Interviewer: The target is an AraC family transcriptional regulator from Comamonas kerstersii, and the binder is a nanobody. Both are numbered sequentially, with no antibody numbering scheme.

Target: MEAIACFIQENLEQAEMPLPVPGDRQRLIEARALLEQNYGQEWSLQSLARAVGLNEKRLQQGFQALYGCSVHACLTRIRLNAAVAMLKRGTSVTETAACCGFANLSHFSRMFRGHTGITPKQCALGISPRIVQQDAPPFLL

Starting nanobody: QVQLVESGGALVQPGGSLRLSCAASGFASDAFSSRWYRQAPGKEREWVAGMFVVVPGGSYEDSVKGRFTISRDDARNTVYLQMNSLKPEDTAVYYCNVFGGDDYWGQGTQVTVSS

Predicted starting complex, target first:
Amino acid sequence: MEAIACFIQENLEQAEMPLPVPGDRQRLIEARALLEQNYGQEWSLQSLARAVGLNEKRLQQGFQALYGCSVHACLTRIRLNAAVAMLKRGTSVTETAACCGFANLSHFSRMFRGHTGITPKQCALGISPRIVQQDAPPFLL
Amino acid sequence: QVQLVESGGALVQPGGSLRLSCAASGFASDAFSSRWYRQAPGKEREWVAGMFVVVPGGSYEDSVKGRFTISRDDARNTVYLQMNSLKPEDTAVYYCNVFGGDDYWGQGTQVTVSS
Repeated sequence: MEAIACFIQENLEQAEMPLPVPGDRQRLIEARALLEQNYGQEWSLQSLARAVGLNEKRLQQGFQALYGCSVHACLTRIRLNAAVAMLKRGTSVTETAACCGFANLSHFSRMFRGHTGITPKQCALGISPRIVQQDAPPFLL
Repeated sequence: QVQLVESGGALVQPGGSLRLSCAASGFASDAFSSRWYRQAPGKEREWVAGMFVVVPGGSYEDSVKGRFTISRDDARNTVYLQMNSLKPEDTAVYYCNVFGGDDYWGQGTQVTVSS
């Protein structure tokens, strides 16, 4: 019954409607690309939402719906996945933490171990990370 | 208000290059982003590339990354999309968008990549 509220659209759907603007899905794709391509800088929900033309509530709800995690959780995973790749290539633990946007090495180490099951130093020494993942679908969606 | 006019669309062969332009008039200098979208027949309009004030440089959808470059000339109020290594799948109407509180759209320019 309350789906009838969608019929309000009939008063707004005219032949003169402009070309459809991109929906939230395209703006969420933009937001995801921003995080993936700039994970090392500081991000707030507000700054990301403003950049893509969403409010904070729609951005967070959309991330949960489309990607299965909060904006913060998605960014953290992006950063930690990048950290694994950097450590395997021989980047130092300190440089890796900084490049991935972690201001504090102790915090980075705790988050990294929670994500991979090993320390950053162990990963840098060639020990294979064991992904301790029991959570929402990965960003690979 | 802001009016956007795209130009530069053409018919080109695969592997070719094009440069699209989006000239703004009545420009509001407080825009948060400048973007290119494209729409192929029967498909939804999709984001291609953007310049967002919160990051340096351009950001790109995966399928165009490394082939397309977005840039802006503030003196001319013009946004460009340099498209290299064009493929038939790039065939679409390309739309410029500027966002600064409200969305402003151009009417689009056709790019056709066909042998």

What is the site like?

Designer: It is mostly helical. The target's charged R27 and E30 meet the nanobody's CDR3 and CDR1, while its hydrophobic L34, W43 and A51 meet CDR2. All structures and outcomes here are computed rather than measured, so real binding may differ.

Interviewer: The first trial is G58T, at a CDR2 glycine that grazes the target's Q37. Is that a stronger or a weaker candidate?

Designer: Neither; it is predicted to be about equivalent. Threonine only brushes the target's Q37 and N38, and hydrogen bonds gained and lost elsewhere may cancel out. The starting design remains the template, meaning the best design so far, on which each trial builds.

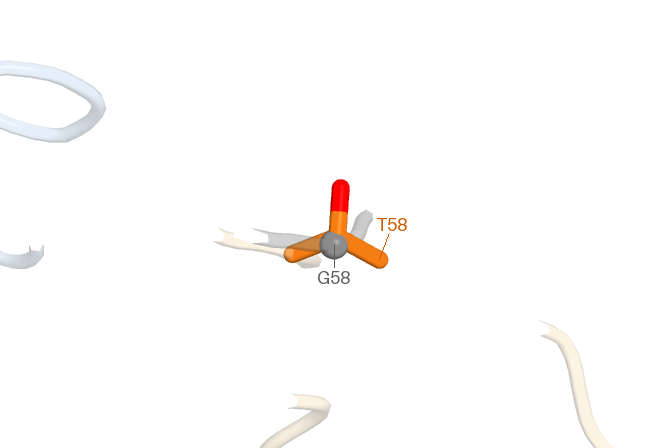
G58T, with the old binder laid onto the new pose, the old side chain gray and the new one orange; target residues, otherwise blue, are too distant to be drawn. The close-ups each come from a single predicted structure, whose polar contacts are dashed; the text goes by what most predictions agree on, which may be fewer bonds.

Interviewer: V54Q changes a CDR2 valine that rests against the target's W43 and A51 and makes a backbone hydrogen bond to its Q41. Which way does affinity move?

Designer: Upward, in the prediction, so Q54 enters the template. Glutamine keeps the same contacts, which leaves the gain unexplained, though its amide may suit a partly exposed position.

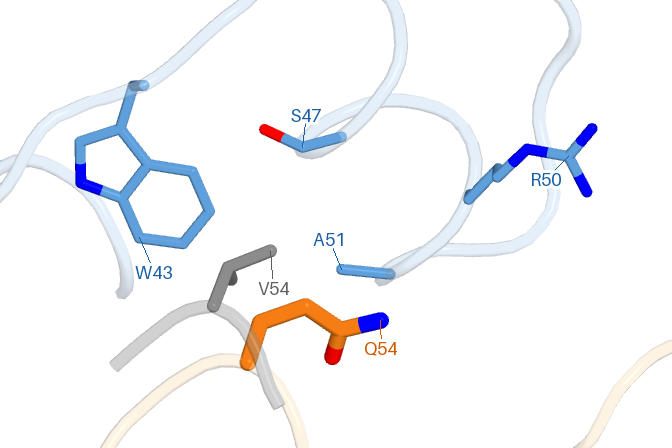
V54Q beside the target's W43, S47, R50 and A51.

Interviewer: V55S and S59W come together in CDR2. The valine lies against the target's L34, N38 and W43, and the serine skims its L34, Q37 and N38. What happens to complex formation?

Designer: It is predicted to be strongly disfavoured, with no reliable placement of the nanobody. Lost hydrophobic packing or crowding by tryptophan could be responsible; this trial cannot separate them.

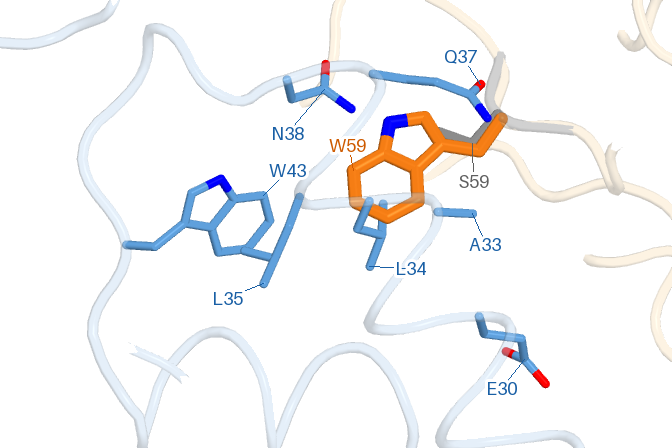
S59W, laid onto the earlier pose, near target residues including A33, L34, Q37 and N38.

Interviewer: F99Y adds a hydroxyl to a CDR3 ring lying on the target's G53. Should we expect improvement?

Designer: No, expect no meaningful change. Tyrosine covers the same glycine, while a few contacts come and go elsewhere. Either flat ring probably serves, and the template keeps F99.

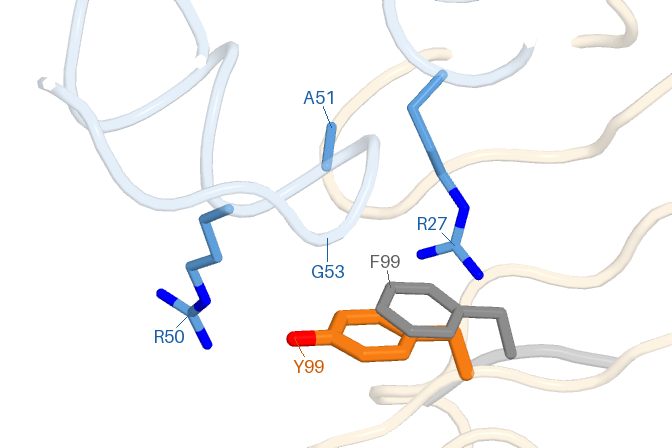
F99Y with the target's R27, R50, A51 and G53.

Interviewer: V55I enlarges the valine that touches the target's L34, N38 and W43. Stronger or weaker?

Designer: Much weaker, the prediction suggests, and no convincing complex emerges. Isoleucine adds just one carbon, so the fit may be tight as the loop sits in this template.

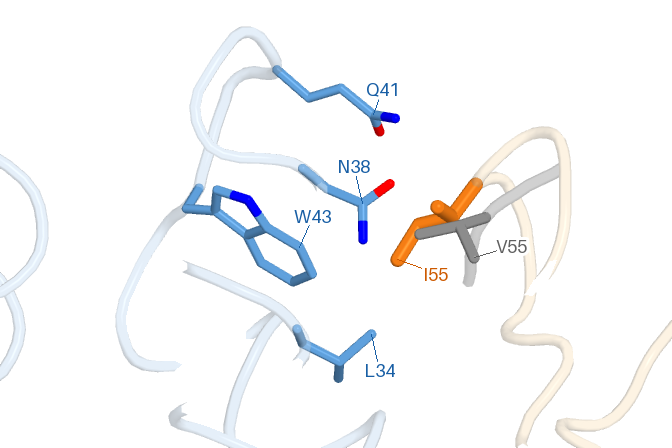
V55I among the target's L34, N38, Q41 and W43.

Interviewer: In CDR3, D103N replaces an aspartate that touches the target's V21 and forms a salt bridge with its R27. Where does affinity go?

Designer: Predicted affinity falls steeply, and the binding arrangement becomes uncertain. Asparagine has nearly the same shape but is neutral, which suggests that the negative charge facing the arginine is what matters.

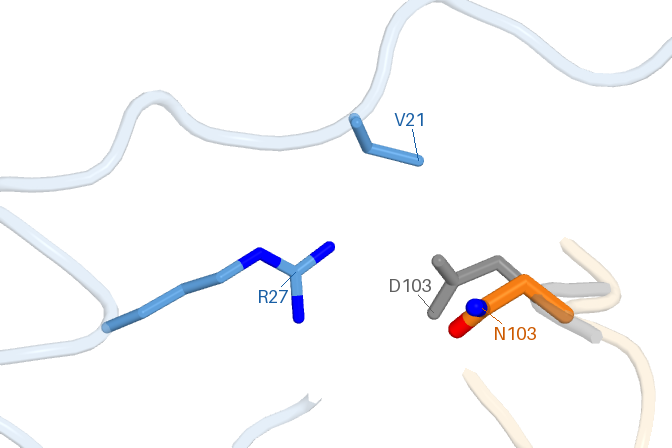
D103N, laid onto the earlier pose, with the target's V21 and R27.

Interviewer: Q54M replaces the glutamine lying against the target's W43 and A51, with its backbone bond to the target's Q41. How does complex formation respond?

Designer: It is predicted to be heavily disfavoured. Methionine keeps those contacts and adds the target's S47, while framework residues R45 and Y95 lose touch with the target's L19. That hardly explains so large a drop, though a long nonpolar chain may suit this spot less than glutamine or compact valine.

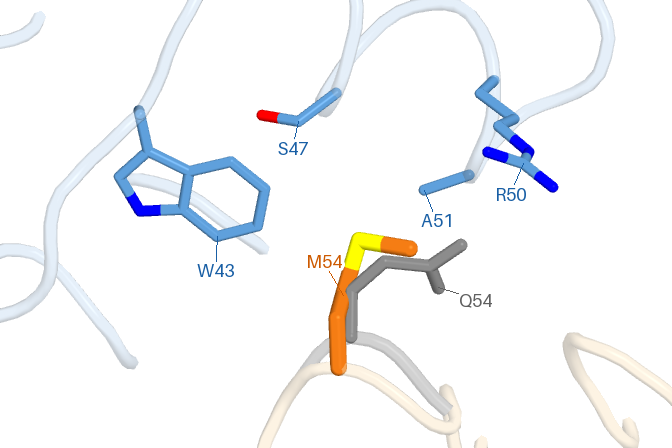
Q54M beside the target's W43, S47, R50 and A51.

Interviewer: Take R35S with D103I. R35, in CDR1, forms a salt bridge with the target's E30 and a hydrogen bond to its A51 backbone, close to its like-charged R27. The binder's D103 pairs with that R27 and touches the target's V21. Should the binder improve?

Designer: No, expect a large decline, with no dependable pose. Both salt bridges become impossible, which is a likely cause, although neither substitution is isolated here.

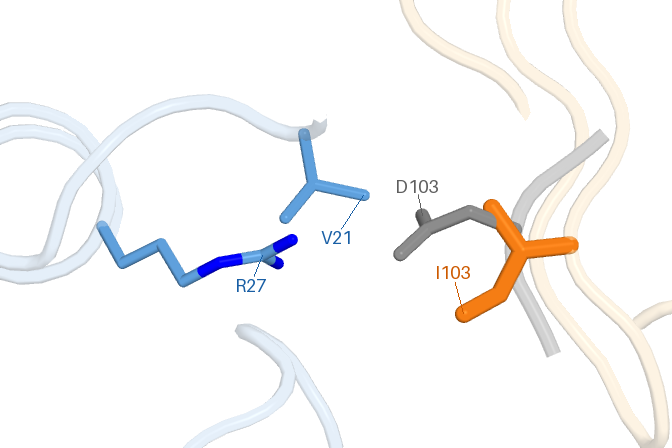
D103I, laid onto the earlier pose, with the target's V21 and R27.

Interviewer: And R35S alone, removing the arginine that links the target's E30 and A51? Is that candidate stronger or weaker?

Designer: Far weaker, as modelled, and again without a trustworthy placement. This substitution is damaging by itself. Any relief from repulsion by the target's R27 seems outweighed by losing arginine's charge and reach.

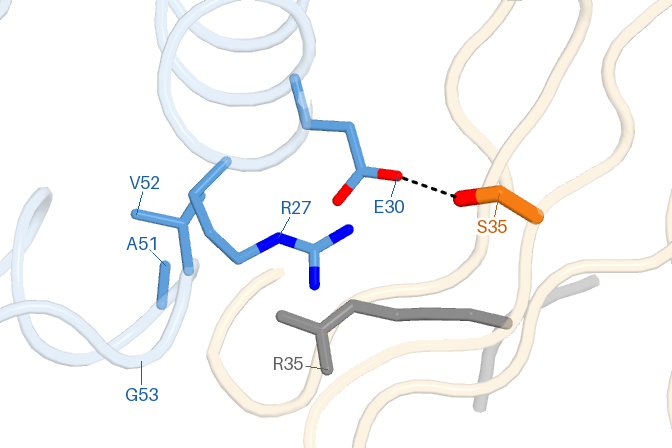
R35S with the target's R27, E30, A51, V52 and G53.

Interviewer: R35Y puts a large hydrogen-bond donor in place of that arginine between the target's E30 and A51. Which direction does affinity take?

Designer: Sharply downward, by prediction, with the pose unresolved. Tyrosine cannot form the salt bridge, so bulk and a hydroxyl apparently do not replace a flexible, positively charged side chain.

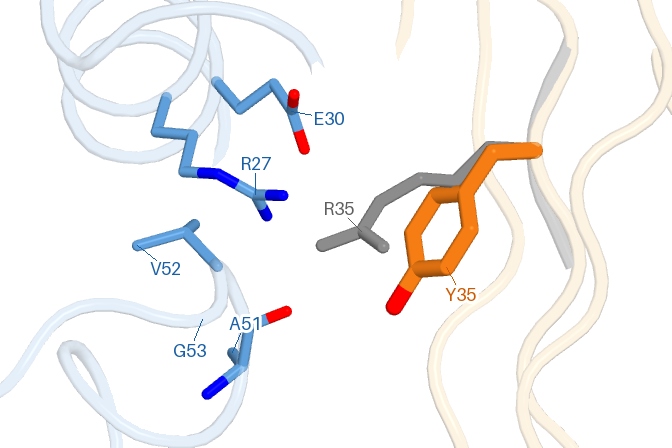
R35Y, laid onto the earlier pose, with the target's R27, E30, A51, V52 and G53.

Interviewer: D103A trims the aspartate that meets the target's V21 and R27. What is the forecast for complex formation?

Designer: It is predicted to be strongly disfavoured, and the nanobody finds no clear position. Like asparagine, alanine leaves the target's R27 without its charged partner, probably the shared cause.

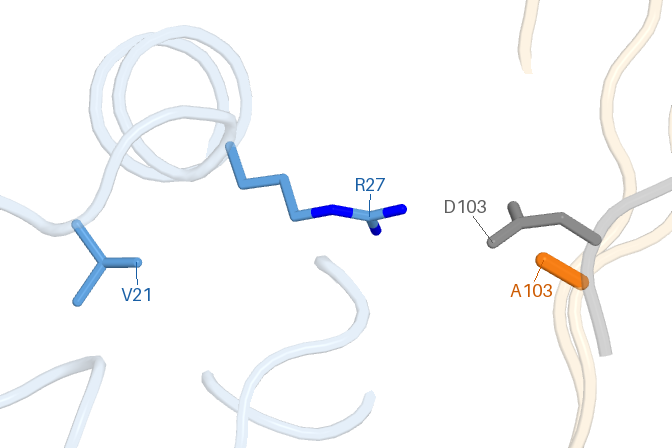
D103A with the target's V21 and R27.

Interviewer: Now V55S alone, at the valine touching the target's L34, N38 and W43. Should we expect a gain?

Designer: No, expect a steep decline. Both S55 and the binder's S59 hydrogen-bond to the target's N38, but valine's packing disappears, and the binder's Q54 loses its contacts with the target's Q41 and A51. New polar bonds seem poor compensation for uncovering a hydrophobic patch.

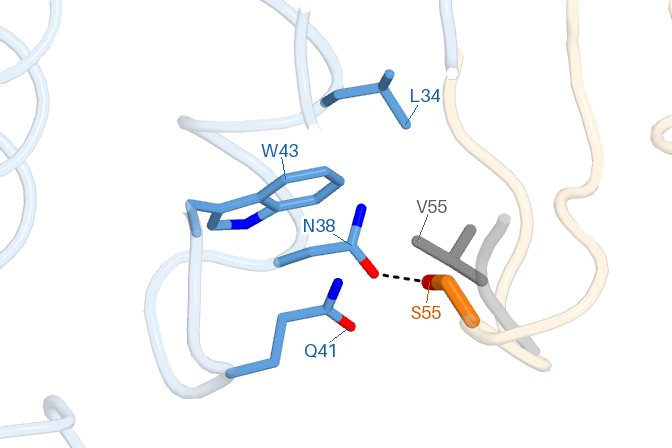
V55S among the target's L34, N38, Q41 and W43.

Interviewer: R35H comes with P56L. The arginine bonds to the target's E30 and A51, while the CDR2 proline only skims its N38 and Q41. Stronger or weaker?

Designer: Much weaker in the prediction, with no credible pose. Histidine is shorter and mostly neutral, which fits the other losses at position 35. Removing proline might also loosen the loop, but its share is unknown.

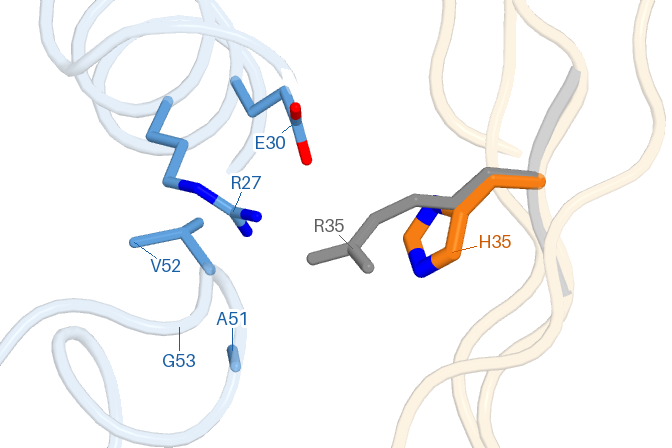
R35H, laid onto the earlier pose, with the target's R27, E30, A51, V52 and G53.

Interviewer: G58T returns, now on the template carrying Q54. The glycine still just grazes the target's Q37. Which way does affinity move?

Designer: Upward, as computed, and T58 joins the template. The pose shifts, and T58 makes a backbone hydrogen bond to the target's N38. The binder's S33, W47 and P56 gain hydrogen bonds to the target's A51, E30 and Q41, respectively, while some contacts go, including the bond from binder Y37 to target E30. Only Q54 distinguishes this variant from the first trial's, so the two substitutions may cooperate in reseating the loop.

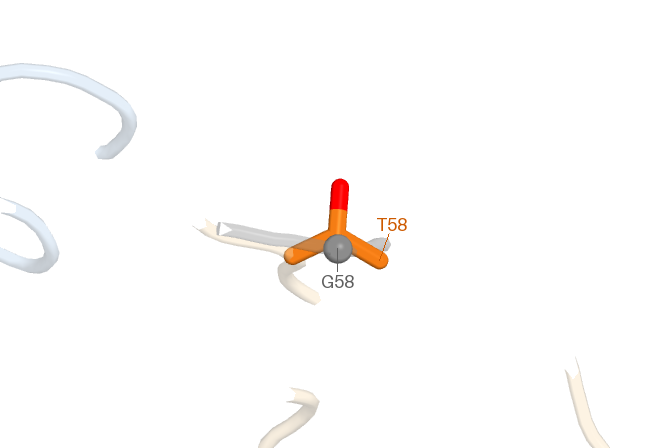
G58T, with the old binder laid onto the new pose and no target residue near enough to be drawn.

Interviewer: V55I is paired with G57A in CDR2. The valine now rests on the target's Q41, and the glycine lightly touches its N38 and Q41. What happens to complex formation?

Designer: It is predicted to be favoured, and both enter the template. I55 lies against the target's Q41 and W43, and A57 against its N38 and W43. The binder's S33 and F52 gain contacts with the target's R50, though the binder's P56 loses its hydrogen bond. The shifted pose or the alanine may accommodate the isoleucine that fared badly before, but neither substitution can take the credit alone.

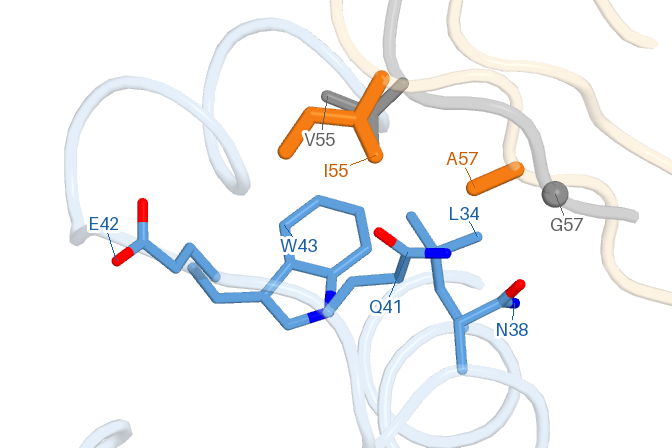
V55I and G57A with the target's L34, N38, Q41, E42 and W43.

Interviewer: S33N alters a CDR1 serine that sits against the target's A51 and hydrogen-bonds to the backbone of its R50 and A51. Should we expect improvement?

Designer: No, expect a decline. Asparagine loses both bonds and scarcely reaches that alanine, and the neighbouring binder residue F32 comes off the target's R50. Serine's short hydroxyl probably fits this backbone better than a longer amide.

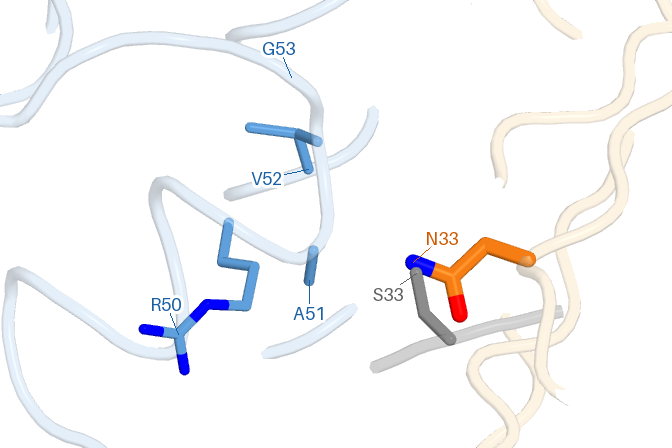
S33N beside the target's R50, A51, V52 and G53.

Interviewer: Consider R35T with S59F. The arginine bonds to the target's E30 and A51 and leans on its V52, while the serine now nestles against its A33 and L34. A stronger or a weaker candidate?

Designer: Far weaker, according to the prediction, with no reliable arrangement. Losing the arginine could suffice, as earlier trials suggest. Phenylalanine might also crowd the helix, but its effect is not isolated.

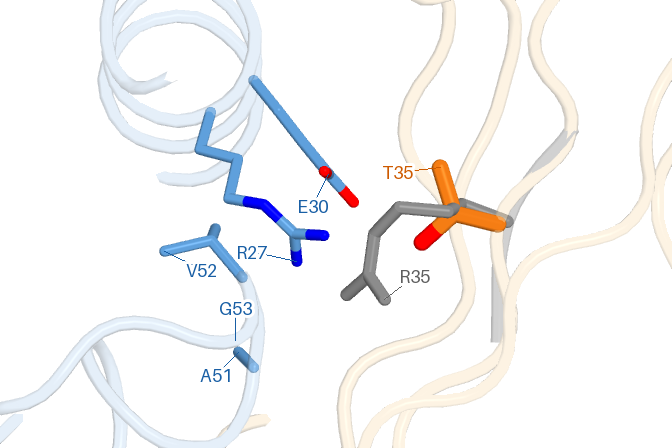
R35T, laid onto the earlier pose, with the target's R27, E30, A51, V52 and G53.

Interviewer: Which design comes out best overall?

Designer: The one carrying V54Q, V55I, G57A and G58T. It is predicted to be far better than the start, with a confidently modelled interface.

Its sequence is: QVQLVESGGALVQPGGSLRLSCAASGFASDAFSSRWYRQAPGKEREWVAGMFVQIPATSYEDSVKGRFTISRDDARNTVYLQMNSLKPEDTAVYYCNVFGGDDYWGQGTQVTVSS

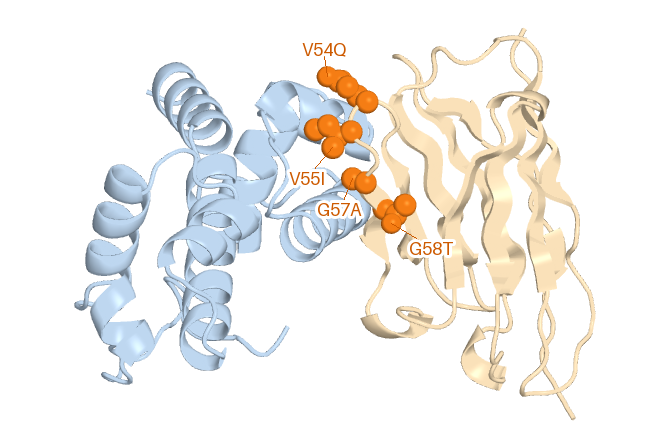
The whole final complex, with the target pale blue, the binder pale orange and the side chains that differ from the start as orange spheres.

Interviewer: So what does this target want from a binder?

Designer: The predictions favour two charge pairs: binder R35 with target E30, and binder D103 with target R27. Every variant lacking either fares far worse. They also favour a small hydrogen-bond donor, serine, at binder position 33, facing the backbone of the target's R50 and A51.

Aromatic side chains supply packing. Phenylalanine or tyrosine serves at binder position 99, over the target's G53. The binder's W47 covers the target's I29, E30 and A33, and the binder's F52 meets the target's W43, S47, R50 and A51, although no trial varies either.

In CDR2, the predictions favour glutamine at 54, for unclear reasons, together with threonine at 58. In that setting, they favour hydrophobic isoleucine at 55 paired with small alanine at 57, both against the target's W43. They argue against removing either salt bridge, and against asparagine at 33, methionine at 54 or serine at 55. Bulky rings at 59 remain doubtful, since they appear only alongside other suspect substitutions. Above all, CDR2 substitutions need judging together, because their predicted value depends on the rest of the loop.